The target is a TusA family sulfurtransferase from Bacillota.

Target sequence: MEHFIEVLGEMCPIPIIRAERALKKLKVGEKLILETDHSCSIQSVTGHFINKYGYPCKVVEVEEGIWQIEILKKK

Starting nanobody, numbered sequentially along the chain: EVQLVESGGGLVQPGGSLRLSCAASGFDFEDYRMSWVRQAPGKGLEWVADINANGSYTYYVDSVKGRFTISRDNAKKSLYLQMNSLRAEDTAVYYCARLRRYGRGPLTIDHRGQGTLVTVSS

This is the structural model for those sequences.
């Protein structure tokens, strides 16, 4: 089960804020897919959720200059 | 459940204008890229325009550039298409579509409405 958010054109900290709000609505074991065109968001988003919550993250470049960050809600 | 309801179509003379609206419900509208696609009689679907989730990026097929403007109001959960300088070849059913990409695949339409008919005829 997964939830999707597109944040193209959004700069920090907006992607983190939107991801936190979405993850609060999800059940443990569900995933959030966050799509961004800002490469700096990759480190900021993944670092935030790994360090603060311990949520595993995966990153895939789905098109040149566009990435999907998958965040697994562990707890 | 996800619903997209288009309105604003009608009969108009060449050179005229119409404004299409799409009311979205059943999902977080502000999280999705949205598009207008159209289907002329006897033809397949044609991408017309799309707009990213926050409205900062817009894209148009060449045949409508300078004539059509896509916009969105995330507070009202609405998508719009302002169509100016209409031509007979713009005659089609226009659909509001929700888009996303699944992995390394193309952008796909994951939901669309029932459509609204635009007829451009003298």
């Amino acid at each position: 089960m997964e939830h999707f958010i597109e944040v193209l054109g959004e700069m920090c900290p907006i992607p983190i804020i939107r991801a936190e709000r979405a993850l609060k609505k999800l059940k443990v074991g569900e995933k959030l897919i966050l799509e961004t065109d800002h490469s700096c968001s990759i480190q900021s988003v993944t670092g935030h959720f790994i360090n603060k919550y311990g949520y595993p993250c995966k990153v895939v470049e789905v098109e040149e200059g566009i990435w999907q960050i998958e965040i697994l809600k562990k707890k | 459940e996800v619903q997209l309801v288009e309105s604003g179509g009608g009969l108009v003379q060449p050179g005229g204008s119409l404004r299409l609206s799409c009311a979205a419900s059943g999902f977080d509208f502000e999280d999705y890229r949205m598009s207008w696609v159209r289907q002329a009689p006897g033809k397949g679907l044609e991408w017309v325009a799309d707009i990213n989730a926050n409205g900062s990026y817009t894209y148009y097929v060449d045949s409508v550039k300078g004539r059509f403007t896509i916009s969105r109001d995330n507070a009202k959960k609405s998508l719009y298409l302002q169509m100016n300088s209409l031509r007979a070849e713009d005659t089609a059913v226009y659909y509001c579509a929700r888009l996303r990409r699944y992995g390394r695949g193309p952008l796909t339409i994951d939901h669309r409405g029932q459509g609204t008919l635009v007829t451009v005829s003298s």

All structures here are modeled, and the effects on binding are estimates that no experiment has tested.

Step 1 makes Gly103Ile and Arg104Asn in the binder's CDR3, and predicted binding is essentially unchanged. Arg104 rests against target Val60 and hydrogen-bonds to the backbone of target Glu61, whereas asparagine only grazes target Val62. Position 103 makes little contact before or after. The starting design remains the running best.

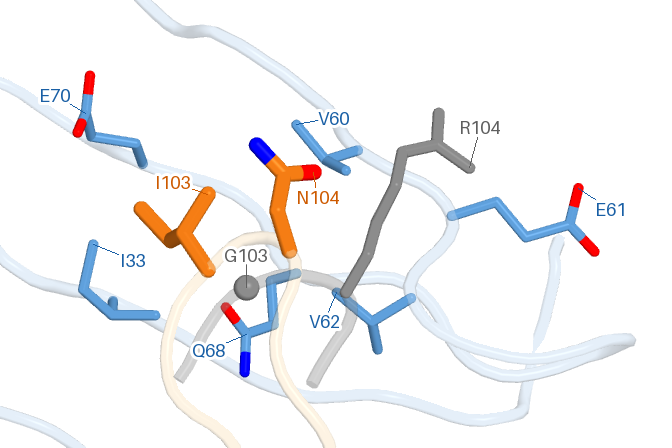
Gly103Ile and Arg104Asn, with old side chains in gray, new ones in orange, and target residues including Val60, Glu61 and Val62 in blue. Only one of the repeated predictions is pictured each time, with dashes for its possible hydrogen bonds; the discussion ignores those that don't recur across predictions.

Step 2 combines Asp31Glu in CDR1 with Asn52Arg, Ala53Gly and Ser56Gly in CDR2, and is predicted to be very harmful. Asp31 forms a salt bridge with target Arg18, the backbones of Asp31 and Ala53 hydrogen-bond to target Glu6, and Asn52 bonds to the backbone of target Leu8. The variant cannot be placed reliably, perhaps because this network depends on precise spacing.

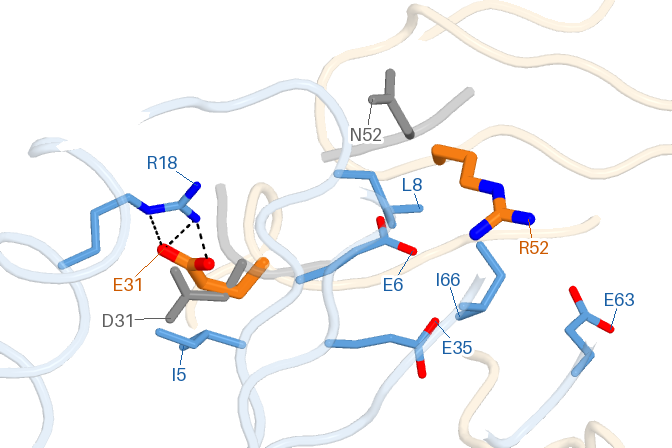
Asp31Glu and Asn52Arg near target Ile5, Glu6, Leu8 and Arg18.

Step 3, Tyr57Val in CDR2 with Arg100Gly in CDR3, is strongly disfavored by the calculation. Tyr57 lies against target Leu8 and Gly9 and hydrogen-bonds to target Asp37, while Arg100 pairs with target Glu2 and covers target Phe4. No dependable pose emerges. The smaller residues probably cannot reach these partners, though either mutation could be responsible.

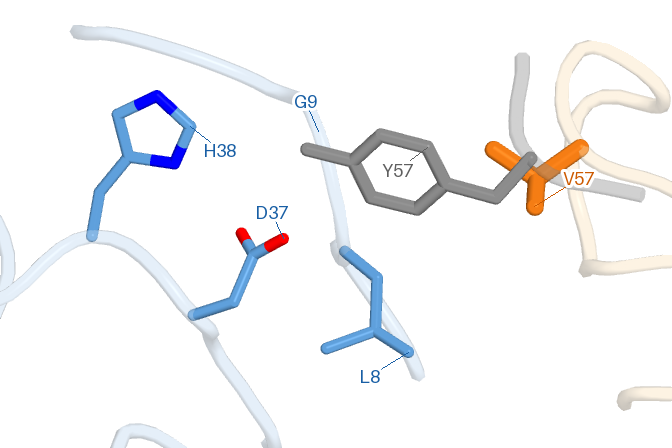
Tyr57Val beside target Leu8, Gly9 and Asp37.

Step 4 makes Arg33Tyr alone in CDR1, and predicted binding is greatly reduced. Arg33 forms a salt bridge with target Glu6, which a neutral tyrosine cannot do. The variant's placement is uncertain, suggesting that nothing in this sequence compensates for the lost charge pair.

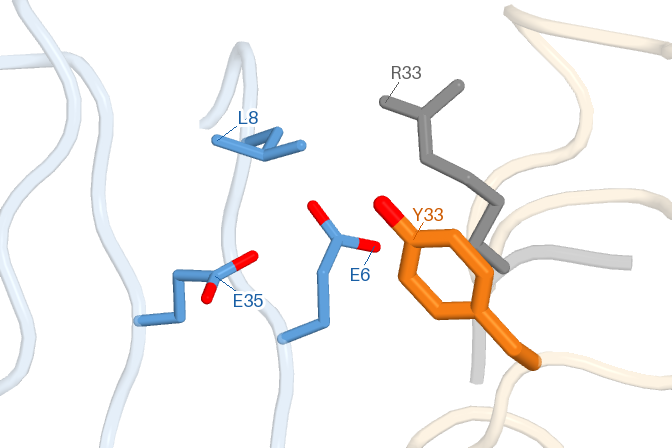
Arg33Tyr beside target Glu6, Leu8 and Glu35.

Step 5 pairs Glu30Asp in CDR1 with Pro106Thr in CDR3 and is computed to be favorable. Glu30 holds target Arg18, a helix residue, through a backbone hydrogen bond. Asp30 keeps that bond and adds a salt bridge to the same arginine, so the shorter side chain seems to position its charge better. Residue 106 has no lasting target contact in either form, but an indirect contribution is possible. Both mutations enter the running best.

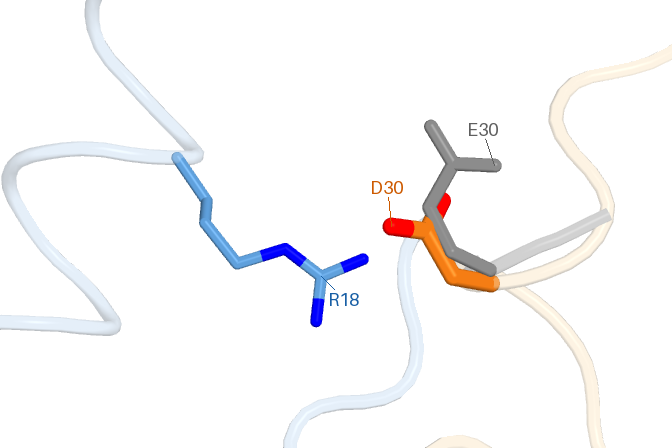
Glu30Asp beside target Arg18.

Step 6 applies Arg33Tyr to the new running best and is predicted to be harmful. Again the partner of target Glu6 is removed, and again no reliable pose results. The added salt bridge at Asp30 apparently does not make up for this, and Arg33 stays.

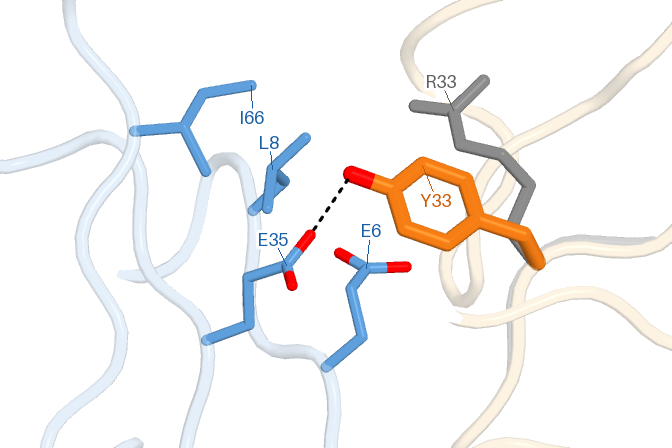
Arg33Tyr with target Glu6, Leu8, Glu35 and Ile66.

Step 7 makes Tyr32Leu in CDR1 and Arg100Tyr, Arg104Lys and Gly105Leu in CDR3, a set computed to be highly unfavorable. Tyr32 and Arg100 both lean on target Phe4, and Arg100 also pairs with target Glu2. Changing both may undo the hold on that strand, although the complex is too uncertain to show new contacts or single out a mutation.

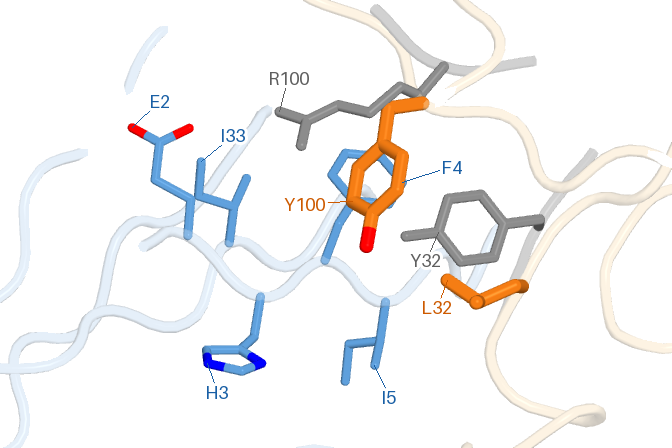
Arg100Tyr and Tyr32Leu near target Glu2, Phe4 and Ile5.

Step 8 is Tyr32His alone, and predicted binding is improved. Tyrosine sits against target Phe4, while the smaller histidine only brushes target Phe4 and Ile5. Elsewhere, binder Asp28 gains salt bridges to target Arg21 and Lys25, and binder Arg104 loses its contact with target Val60. The smaller ring may let CDR1 settle against the target's basic helix. His32 joins the running best.

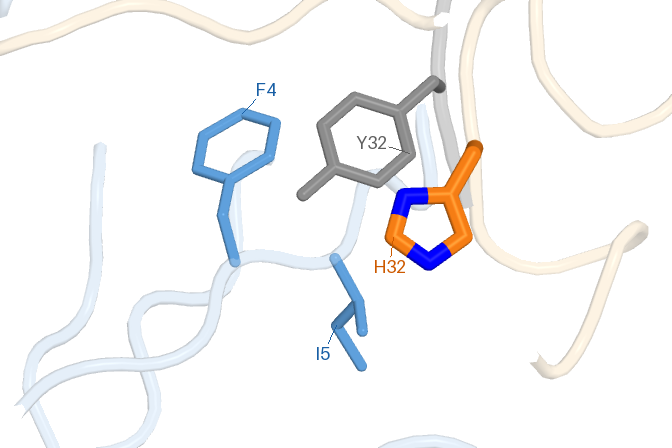
Tyr32His beside target Phe4 and Ile5.

Step 9, with Asp30Gly, Asp31Glu, Arg101Pro and Gly103Leu, is heavily disfavored by the calculation. Both aspartates pair with target Arg18 and Arg21. In CDR3, Arg101 pairs with target Glu35 and Glu63, and its backbone hydrogen-bonds to target Gln68. Removing charges from both patches plausibly explains why no convincing pose is found.

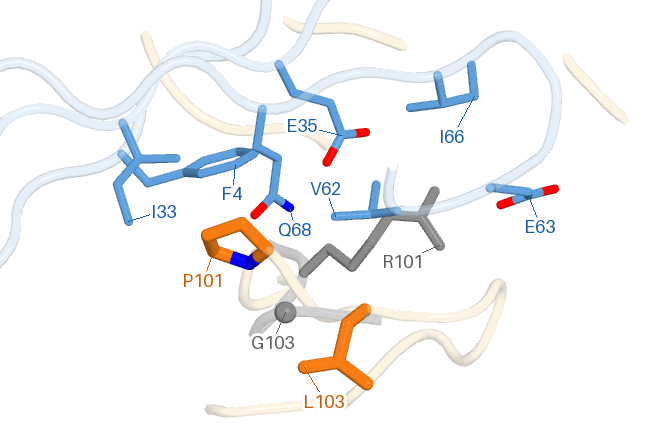
Arg101Pro and Gly103Leu near target Glu35, Val62, Glu63 and Gln68.

Step 10 introduces Asp30Gly, Arg33Leu, Asn52Gly and Ala53Gly, and predicted binding is sharply reduced. These remove the side chains that link positions 30 and 33 to target Arg18, Arg21 and Glu6, and position 52 to the backbone of target Leu8. The variant has no well-defined pose, and the added glycines may also loosen its loops.

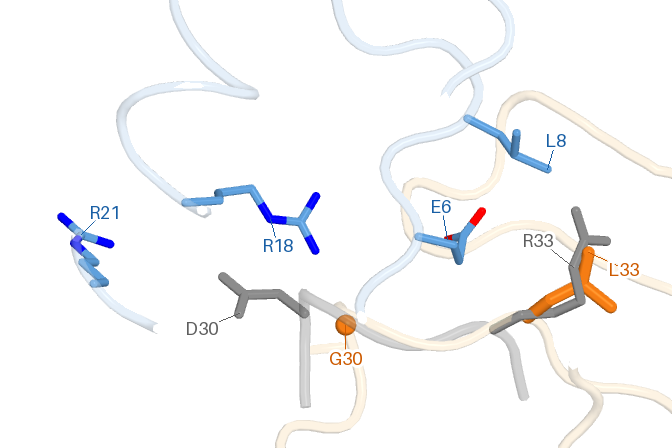
Asp30Gly and Arg33Leu with target Glu6, Leu8, Arg18 and Arg21.

Step 11, Arg101His, is predicted to be very harmful. Histidine still reaches target Glu35 and Glu63 and keeps the backbone bond to target Gln68, but hydrogen bonds replace the salt bridges. In CDR1, Asp28 also loses its salt bridge to target Arg21, and Asp30 its bridge to target Arg18. A mostly neutral ring appears to be a poor substitute for a positive charge between two carboxylates.

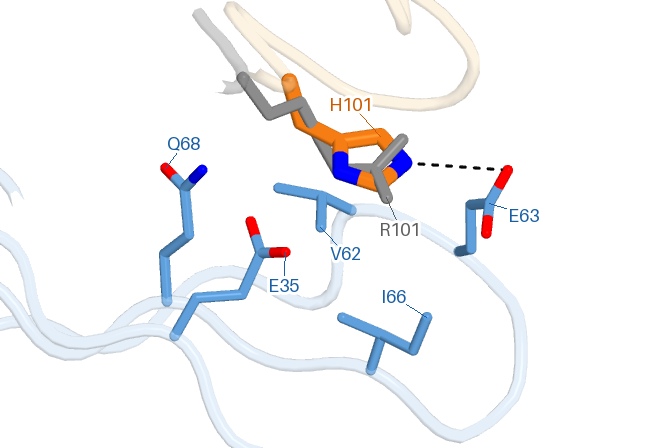
Arg101His among target Glu35, Val62, Glu63 and Gln68.

Step 12 brings together Asn52Glu, Arg101Tyr, Gly103Ser and Arg104Leu, and is computed to be strongly unfavorable. The binder gives up the arginine that pairs with target Glu35 and Glu63 and the one that bonds to the backbone of target Glu61. It also gains an acid at position 52. New contacts cannot be assigned with confidence, but a worse charge match to this acidic surface is a likely cause.

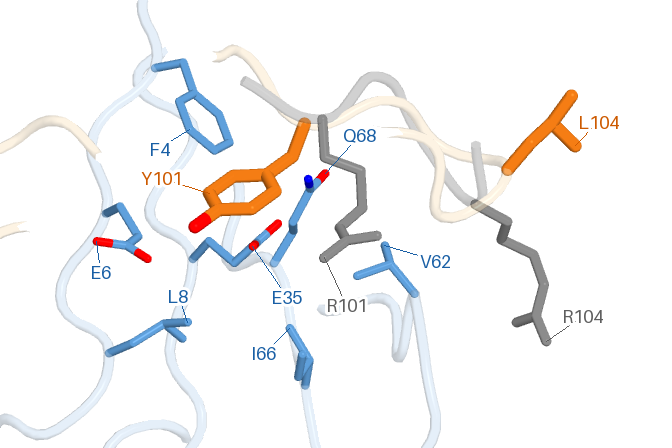
Arg101Tyr and Arg104Leu, laid onto the earlier design's pose, with target Phe4, Glu35, Val62 and Gln68.

Step 13 makes Arg33Tyr, Asn52His, Tyr57Arg and Asp110Glu, which together are predicted to be helpful. In place of the salt bridge to target Glu6, Tyr33 nestles among target Phe4, Glu6, Leu8 and Glu35 and hydrogen-bonds to the last. His52 lacks the old bond to the backbone of target Leu8, but binder Asn54 now supplies one. Arg57 loses the tyrosine's contacts with target Leu8, Gly9 and Asp37, and residue 110 in CDR3 has no stable contact either way.

Since Arg33Tyr alone is disfavored in earlier designs, its value seems to depend on its surroundings, possibly His52 or the previously acquired His32. All four mutations pass into the running best.

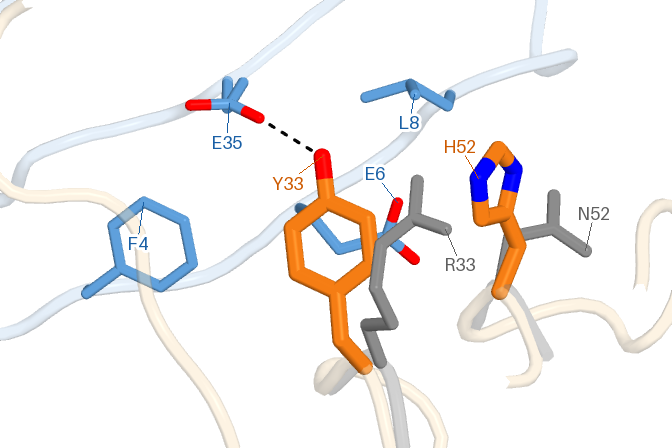
Arg33Tyr and Asn52His with target Phe4, Glu6, Leu8 and Glu35.

Step 14 combines Asp30Ser, Asp31Thr, His52Gly and Arg104Gln, and predicted binding is greatly reduced. Serine and threonine can form hydrogen bonds but cannot replace the aspartates' salt bridges to target Arg18 and Arg21. That loss may explain the lack of a trustworthy pose, though the other two mutations could contribute.

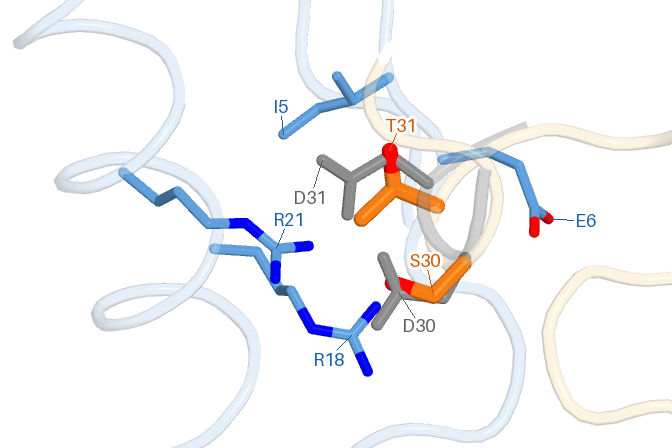
Asp31Thr and Asp30Ser, laid onto the earlier design's pose, with target Ile5, Glu6, Arg18 and Arg21.

Step 15, Arg101Pro alone, is strongly disfavored by the calculation. Arginine lies against target Phe4 and Val62 while pairing with target Glu35 and Glu63. Proline has neither the reach nor the charge, and it may distort CDR3. The binder no longer has a clear position on the target.

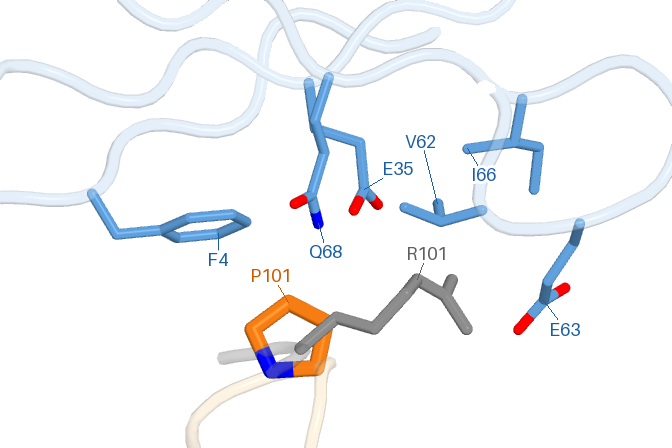
Arg101Pro near target Phe4, Glu35, Val62 and Glu63.

Step 16 makes Thr108Gln in CDR3 and is computed to be favorable. Neither residue touches the target consistently, so the contacts do not explain the gain. Gln108 is carried into the running best.

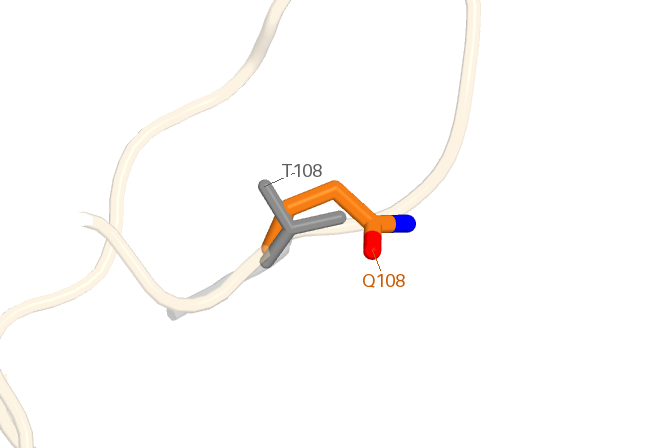
Thr108Gln, with no target residue close enough to be drawn.

Step 17, Gly103Leu, is predicted to be very harmful. Glycine only skims target Val62 and Gln68. Leucine presses against that valine, while binder Arg104 loses its own contact with it. Bulk alone is an incomplete explanation, since isoleucine is tolerated alongside Arg104Asn in step 1, but leucine may compete with Arg104 for space. Gly103 stays.

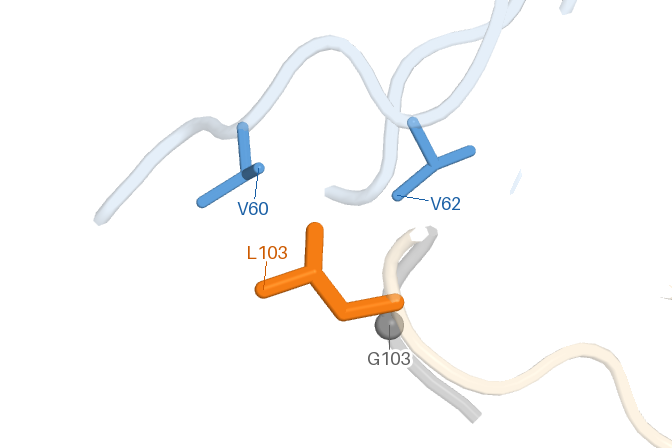
Gly103Leu beside target Val60 and Val62.

The best design overall comes from step 16, and its predicted binding is greatly improved over the start. It carries Glu30Asp, Tyr32His, Arg33Tyr, Asn52His, Tyr57Arg, Pro106Thr, Thr108Gln and Asp110Glu, and its interface is modeled with confidence.

Final sequence: EVQLVESGGGLVQPGGSLRLSCAASGFDFDDHYMSWVRQAPGKGLEWVADIHANGSRTYYVDSVKGRFTISRDNAKKSLYLQMNSLRAEDTAVYYCARLRRYGRGTLQIEHRGQGTLVTVSS

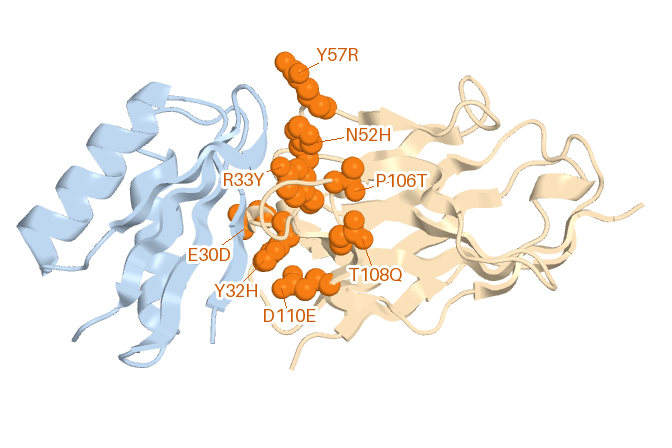
The whole final complex, with the target in pale blue, the binder in pale orange and side chains that differ from the start as orange spheres.

The predictions favor a binder that matches two oppositely charged patches on this target. Aspartates at binder positions 28, 30 and 31 meet the target helix bearing Arg18, Arg21 and Lys25. On the acidic side, binder Arg100 meets target Glu2, and binder Arg101 meets target Glu35 and Glu63. The case for Arg101 is especially clear, because even histidine, which retains contact, is strongly disfavored.

Between the patches, the calculation prefers histidine to tyrosine at binder position 32, where it ends up hydrogen-bonded to the backbone of target Phe4. Binder Tyr33 fits among target Phe4, Leu8 and Glu35, but is favored only in combination with other mutations. The backbones of binder Asp31 and Ala53 hold target Glu6, and binder Asn54 bonds to target Leu8 and Glu10. The predictions argue against replacing Arg101, placing leucine at 103 next to Arg104, and making combined changes that strip CDR1 of its acids or add glycines to CDR2.